A leucine sits at the very end of the target chain, just past a helical stretch in which methionines and an isoleucine lie among charged and polar side chains. The target is a DUF1059 domain-containing protein from Rhodococcus, possibly a single domain of it, and an 84-residue minibinder faces this site with its first and third helices.

Target sequence: MLAKPCEQAQNCDMKHTMSDDELRRAIREIQDRAHDARKRGDDVAAEELDRTVRGYQEQMMQRL

Starting binder: SQAAVRAEVRFLRKMLRKIRRVVRRSKLPKRIRRALRRKVRKLFRAVDRHEPIALADPAGSPPAHNNLPDDIEDLIAEFRAKLL

A model of the two together, with the target as the first chain:
Amino acid sequence: MLAKPCEQAQNCDMKHTMSDDELRRAIREIQDRAHDARKRGDDVAAEELDRTVRGYQEQMMQRL
Amino acid sequence: SQAAVRAEVRFLRKMLRKIRRVVRRSKLPKRIRRALRRKVRKLFRAVDRHEPIALADPAGSPPAHNNLPDDIEDLIAEFRAKLL
């Protein structure tokens, strides 16, 4: 059953429609976390985070 | 690793080629298109300059190529803002 308790409290319809600003902030934050993971030698975490960044960057290109 | 660096650089160039194509096809004034194309060209040169550095030290060169994605993303945002 689809319950949407957060329609008025937050933008729960945003699962695939982040604003350009939100997308940019998400990319930046995840890039920072991938950088930190690399510094501590956690290559698995860094690669997962890099993959997520790549996906968001592709979304930016699709919006061109 | 070197493979990861090569994939990153290829993706950066893919982003720049897309921006260049869309700017060329846009209905923006010629002055604005020329300025954006110049920024794209500058970023292509930055990628070309940093590629050998990143390949020589894949684990130790995050600042150089991390800044380039940010700069390209900023250019995309600037372009979209001008289309509105």

Every structure and every effect on binding described here comes from computation, not experiment. Each round makes one swap in the binder and compares the variant with the reference, the best design so far, which at first is the starting binder.

Round 1 is Arg80Thr. In the binder's third helix, Arg80 forms a salt bridge with target Asp20, rests against target Arg63 and hydrogen bonds to that residue's backbone. Does the swap enhance predicted binding?

Result: No, it greatly reduces predicted binding, and the variant cannot be placed reliably on the target. Threonine is short and uncharged, so it probably can replace neither the salt bridge nor the backbone bond.

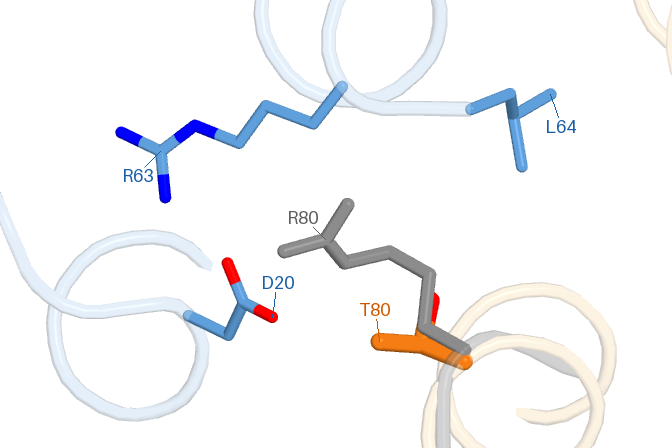
Arg80Thr laid onto the earlier design's pose, with the old side chain gray, the new one orange, and target Asp20, Arg63 and Leu64 blue. The close-ups each come from a single predicted structure, whose polar contacts are dashed; some don't hold up in repeat predictions, and the text doesn't count them.

Round 2 is Glu73Arg. Binder Glu73, in the same helix, lies against target Arg24, Ile27 and Met60, pairing with the charge of Arg24 and hydrogen bonding to target Gln57. Is this an upgrade over the reference?

Result: No, it is a large predicted downgrade, with no trustworthy model of the complex. A long, positive side chain is likely to be crowded here and repelled by target Arg24 and Arg28.

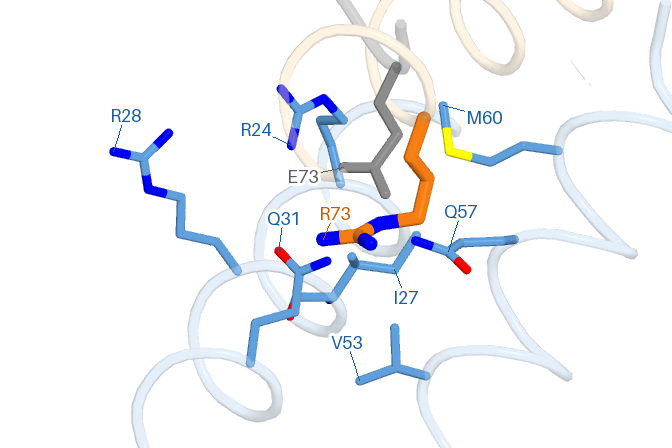
Glu73Arg laid onto the earlier design's pose, near target Arg24, Ile27, Arg28, Gln57 and Met60.

Round 3 is Asp70Asn, at a third-helix position that forms a salt bridge with target Arg28. Which label fits: beneficial, detrimental or neutral?

Result: Beneficial, by prediction, and this variant becomes the reference. Asn70 still lies against target Arg28, while binder Ile19, Ala77 and Arg80 gain packing against target Leu64, Arg24 and Asp20, respectively. An exposed salt bridge is often worth little, and a closer fit elsewhere may outweigh its loss.

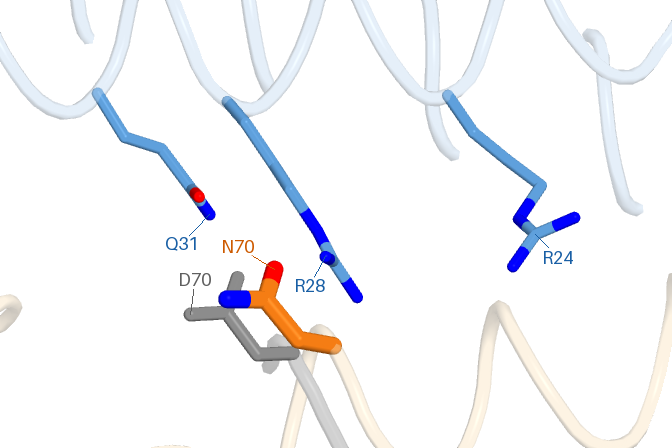
Asp70Asn beside target Arg24, Arg28 and Gln31.

Round 4 is Pro63Leu. Binder Pro63, early in the third helix, has no consistent contact with the target. Does leucine enhance predicted binding?

Result: No, predicted binding is essentially unaltered, and proline stays. Leucine finds no lasting partner either, which probably explains the indifference.

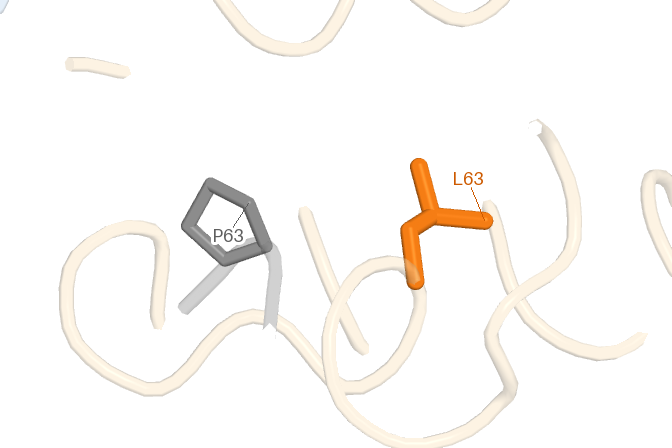
Pro63Leu, with the old binder laid onto the new pose and no target residue near enough to draw.

Round 5 is Ile76Val. From the third helix, binder Ile76 presses against target Met60 and Leu64. Is valine an upgrade?

Result: No, it is a predicted downgrade, so isoleucine is kept. Val76 touches the same residues. Binder Lys18 gains packing on target Met61 and binder Asn70 a hydrogen bond to target Gln31, but binder Lys14, Ile19 and Arg80 lose packing. Being one carbon smaller, valine probably fills this hydrophobic patch less well.

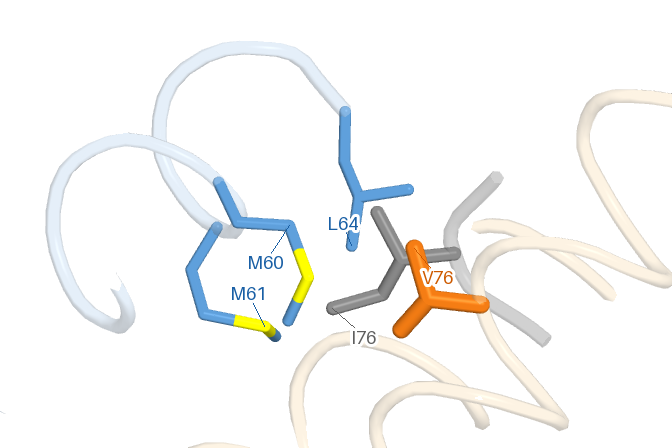
Ile76Val with target Met60, Met61 and Leu64.

Round 6 is Glu73Val. In the current reference, binder Glu73 touches target Ile27 and Met60 and hydrogen bonds to target Gln57. Is the swap beneficial, detrimental or neutral?

Result: Beneficial in the model, and Val73 joins Asn70 in the reference. Valine gives up the hydrogen bond but nestles against target Arg24, Ile27 and Met60. Binder Asn70 now bonds to target Gln31 and binder Lys18 leans on target Met61, although binder Arg80 comes near the like charge of target Arg63. Set beside glutamate and arginine, valine suggests that this spot prefers a compact, nonpolar side chain.

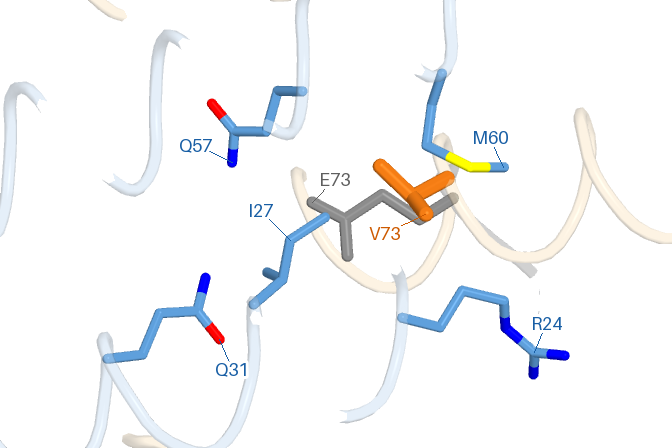
Glu73Val among target Arg24, Ile27, Gln31, Gln57 and Met60.

Round 7 is Asn66Asp, which puts a negative charge at a third-helix position with no regular target partner. Does it enhance predicted binding?

Result: No, computed binding is about the same, and the reference stands. Asp66 also makes no lasting contact, so its charge presumably has little to act on. Binder Ile19 slips off target Leu64 at no evident cost.

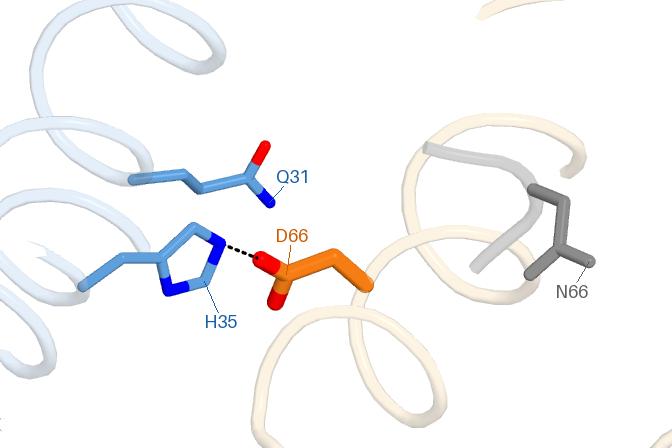
Asn66Asp near target Gln31 and His35, with the old binder laid onto the new pose.

Round 8 is Lys18Tyr, in the first helix. Binder Lys18 lies along target Met61 and Leu64 and donates a hydrogen bond to the Met61 backbone. Is tyrosine an upgrade?

Result: No, it is a steep predicted downgrade, and lysine remains. Tyr18 touches both residues but lacks the hydrogen bond. Binder Lys14 and Ile19 lose contacts, while binder Met15 and Ile76 gain some. The rigid ring may disturb its neighbours, so the missing bond need not be the cause.

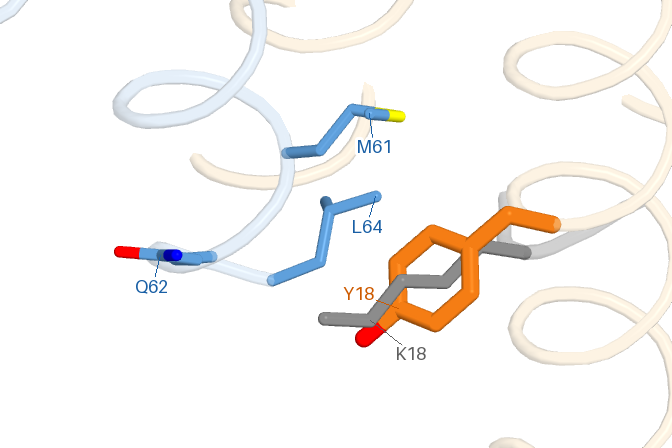
Lys18Tyr with target Met61, Gln62 and Leu64.

Round 9 is Phe79Asn. Binder Phe79, late in the third helix, sets its ring against target Leu64. Beneficial, detrimental or neutral?

Result: Detrimental to predicted binding, so the swap is dropped. Asn79 has no stable contact, and binder Ile19 also leaves target Leu64. New contacts from binder Ala77 to target Asp20 and from binder Arg80 to the backbone of target Met60 do not compensate. A small polar amide is probably poor cover for a leucine.

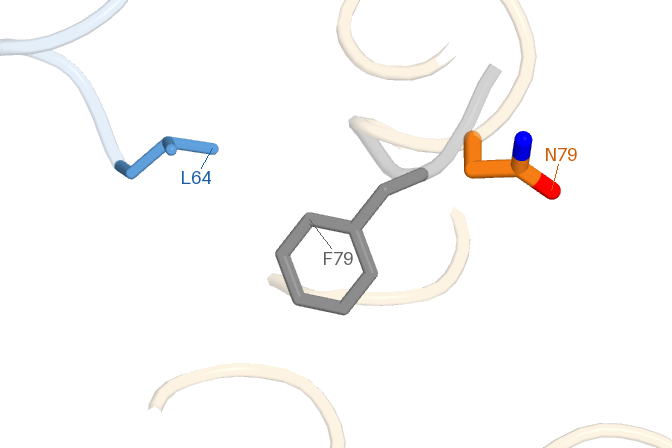
Phe79Asn next to target Leu64.

Round 10 is Lys18Met. It puts an uncharged chain of similar length in place of the binder lysine that touches target Met61 and Leu64 and bonds to the Met61 backbone. Does it enhance predicted binding?

Result: No, it sharply reduces predicted binding, and the reference is unchanged. Met18 keeps only the packing against target Met61, the binder shifts position, and its Ile19 loses target Leu64. The penalty may reflect that shift in this particular design more than methionine itself.

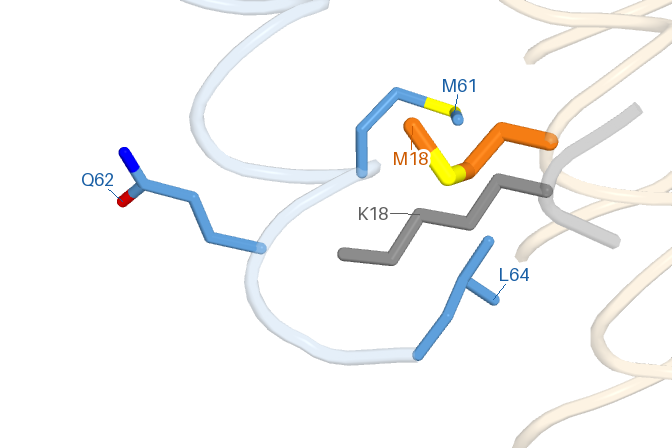
Lys18Met with target Met61, Gln62 and Leu64.

Round 11 is Ile19Asp. In the first helix, binder Ile19 rests on target Leu64. Is aspartate an upgrade over the reference?

Result: No, it is a large computed downgrade, and isoleucine stays. Asp19 only grazes the leucine, though binder Ile76 gains contact with target Met61. Since round 7 loses the Ile19 contact harmlessly, the likelier problem is placing a charge in a hydrophobic cluster.

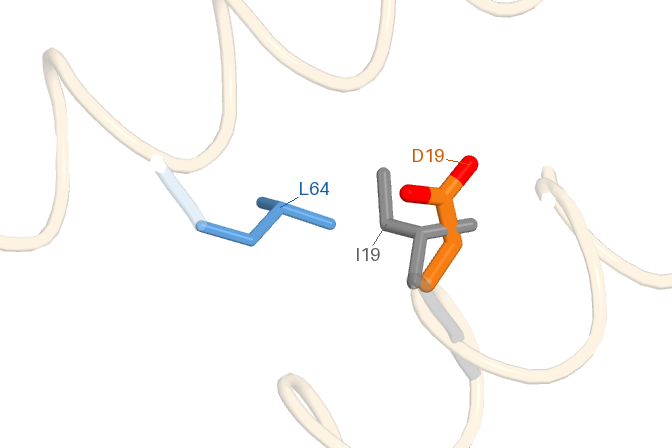
Ile19Asp beside target Leu64.

Round 12 is Asn70Ser. Binder Asn70 currently hydrogen bonds to target Gln31. Which label does serine earn: beneficial, detrimental or neutral?

Result: Strongly detrimental in the prediction, so asparagine is retained. Ser70 merely brushes target Ile27, Arg28 and Gln31. Binder Ile19 and Ala77 lose their contacts, while binder Met15 picks up target Gln57. Aspartate and asparagine each reach a partner from here, and serine is probably too short.

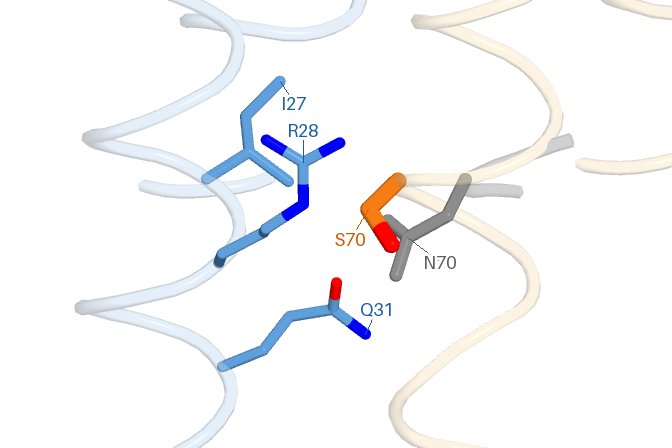
Asn70Ser with target Ile27, Arg28 and Gln31.

Round 13 is Ala77Asn. The methyl group of binder Ala77, in the third helix, sits against target Arg24. Does asparagine enhance predicted binding?

Result: No, predicted binding falls a long way, and alanine is kept. No dependable pose emerges, so there are no new contacts to inspect. Possibly the two helices pass too close here for a larger side chain.

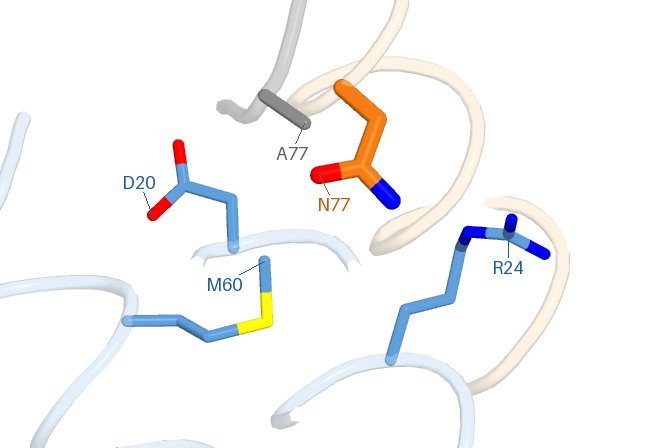
Ala77Asn laid onto the earlier design's pose, near target Asp20, Arg24 and Met60.

Round 14 is Phe11Gly. From the first helix, binder Phe11 spreads across target Arg54, Gln57 and Glu58. Is glycine an upgrade?

Result: No, it is a severe predicted downgrade and is not carried forward. Gly11 holds no contact, and binder Lys14 parts from target Met61. The ring probably matters because it covers the carbon stems of those polar residues, and glycine may also loosen the helix.

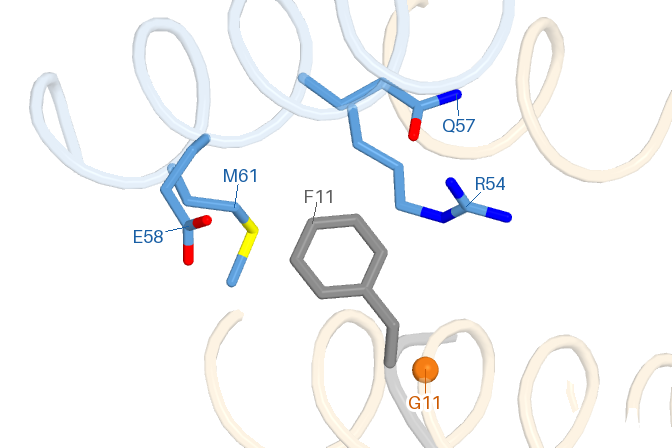
Phe11Gly facing target Arg54, Gln57, Glu58 and Met61.

Round 15 is Pro69Ala. Binder Pro69 lies within the third helix and has only glancing contact with target Gln57. Beneficial, detrimental or neutral?

Result: Beneficial, as computed, and Ala69 enters the reference alongside Asn70 and Val73. Alanine itself still scarcely meets Gln57, but binder Phe11, Pro62 and Asn66 gain contacts with target Met61, Arg38 and Gln31, respectively. Proline interrupts a helix's backbone hydrogen bonds, so replacing it may let this helix settle along the target.

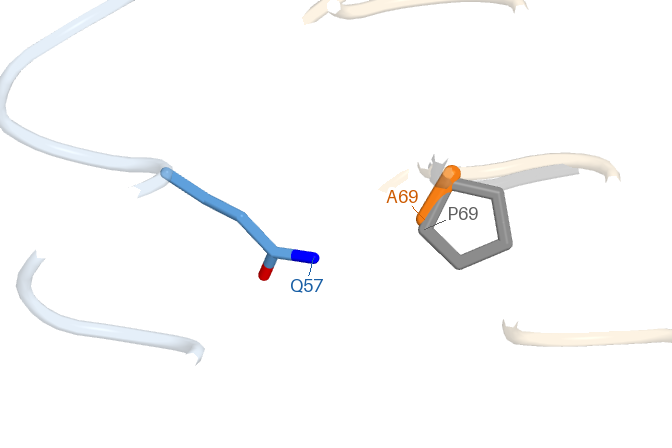
Pro69Ala near target Gln57.

Round 16 is Met15Asn. Binder Met15, in the first helix, lies against target Met61. Does the swap enhance predicted binding?

Result: No, it reduces predicted binding, and methionine stays. Asn15 still touches Met61, but binder Ile19 and Pro62 lose target Leu64 and Arg38. A short polar amide is likely a poorer match for methionine than a flexible, nonpolar chain.

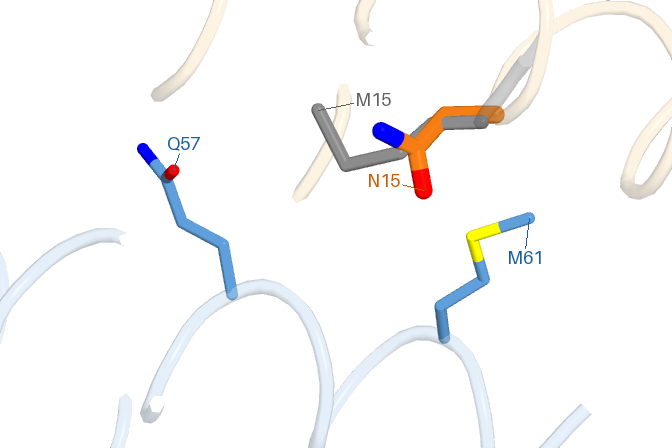
Met15Asn with target Gln57 and Met61.

Round 17 is Lys18Met again, now in the reference containing Ala69. Binder Lys18 still touches target Met61 and Leu64 and bonds to the Met61 backbone. Is methionine an upgrade here?

Result: No, it is a predicted sideways move, and lysine is kept. The hydrogen bond goes and binder Lys14 leaves Met61, but this time Met18 holds both target residues. Compared with round 10, this suggests that the bond is dispensable when a flexible chain preserves the fit, and that a swap's effect depends on the surrounding design.

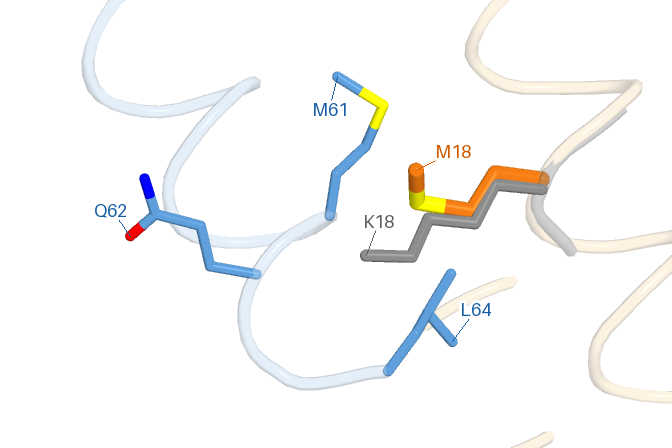
Lys18Met beside target Met61, Gln62 and Leu64.

The best design of the series carries Pro69Ala, Asp70Asn and Glu73Val. Its interface is confidently modelled, and its predicted binding is far better than that of the starting binder.

Final binder: SQAAVRAEVRFLRKMLRKIRRVVRRSKLPKRIRRALRRKVRKLFRAVDRHEPIALADPAGSPPAHNNLANDIVDLIAEFRAKLL

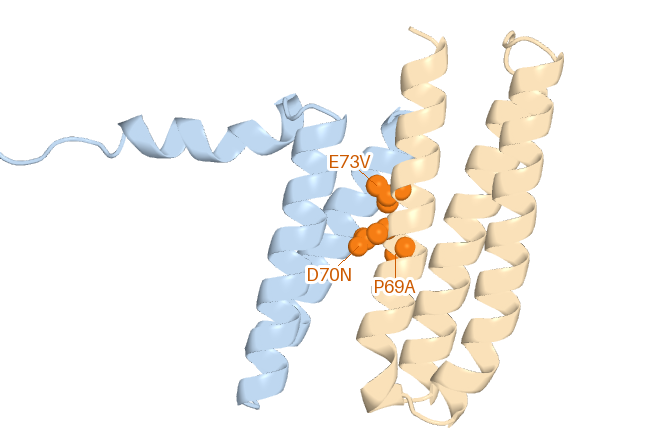
The whole final complex, with the target pale blue, the binder pale orange and the side chains that differ from the start as orange spheres.

So what does this target want from a binder? The predictions favor hydrophobic cover for its terminal Leu64 and nearby Met60 and Met61, supplied by binder Met15, Ile19, Ile76 and Phe79, with the untested Val22 alongside. They also favor a broad ring at binder position 11 and a long, flexible chain at 18, where lysine is more dependable than methionine.

Along the binder's third helix, they favor alanine over proline at 69, an amide at 70 that reaches target Gln31, a compact nonpolar residue at 73 and a small one at 77. Binder Arg80 ties into target Asp20 and the Arg63 backbone, and binder Asp74, never varied, pairs with target Arg24. The swaps at binder positions 63 and 66 make little difference.

The predictions argue against shortening binder residues 11, 70, 76 or 80, putting small polar or acidic groups at 15, 19 or 79, adding bulk at 18 or 77, and aiming a positive charge from 73 toward the target's arginines.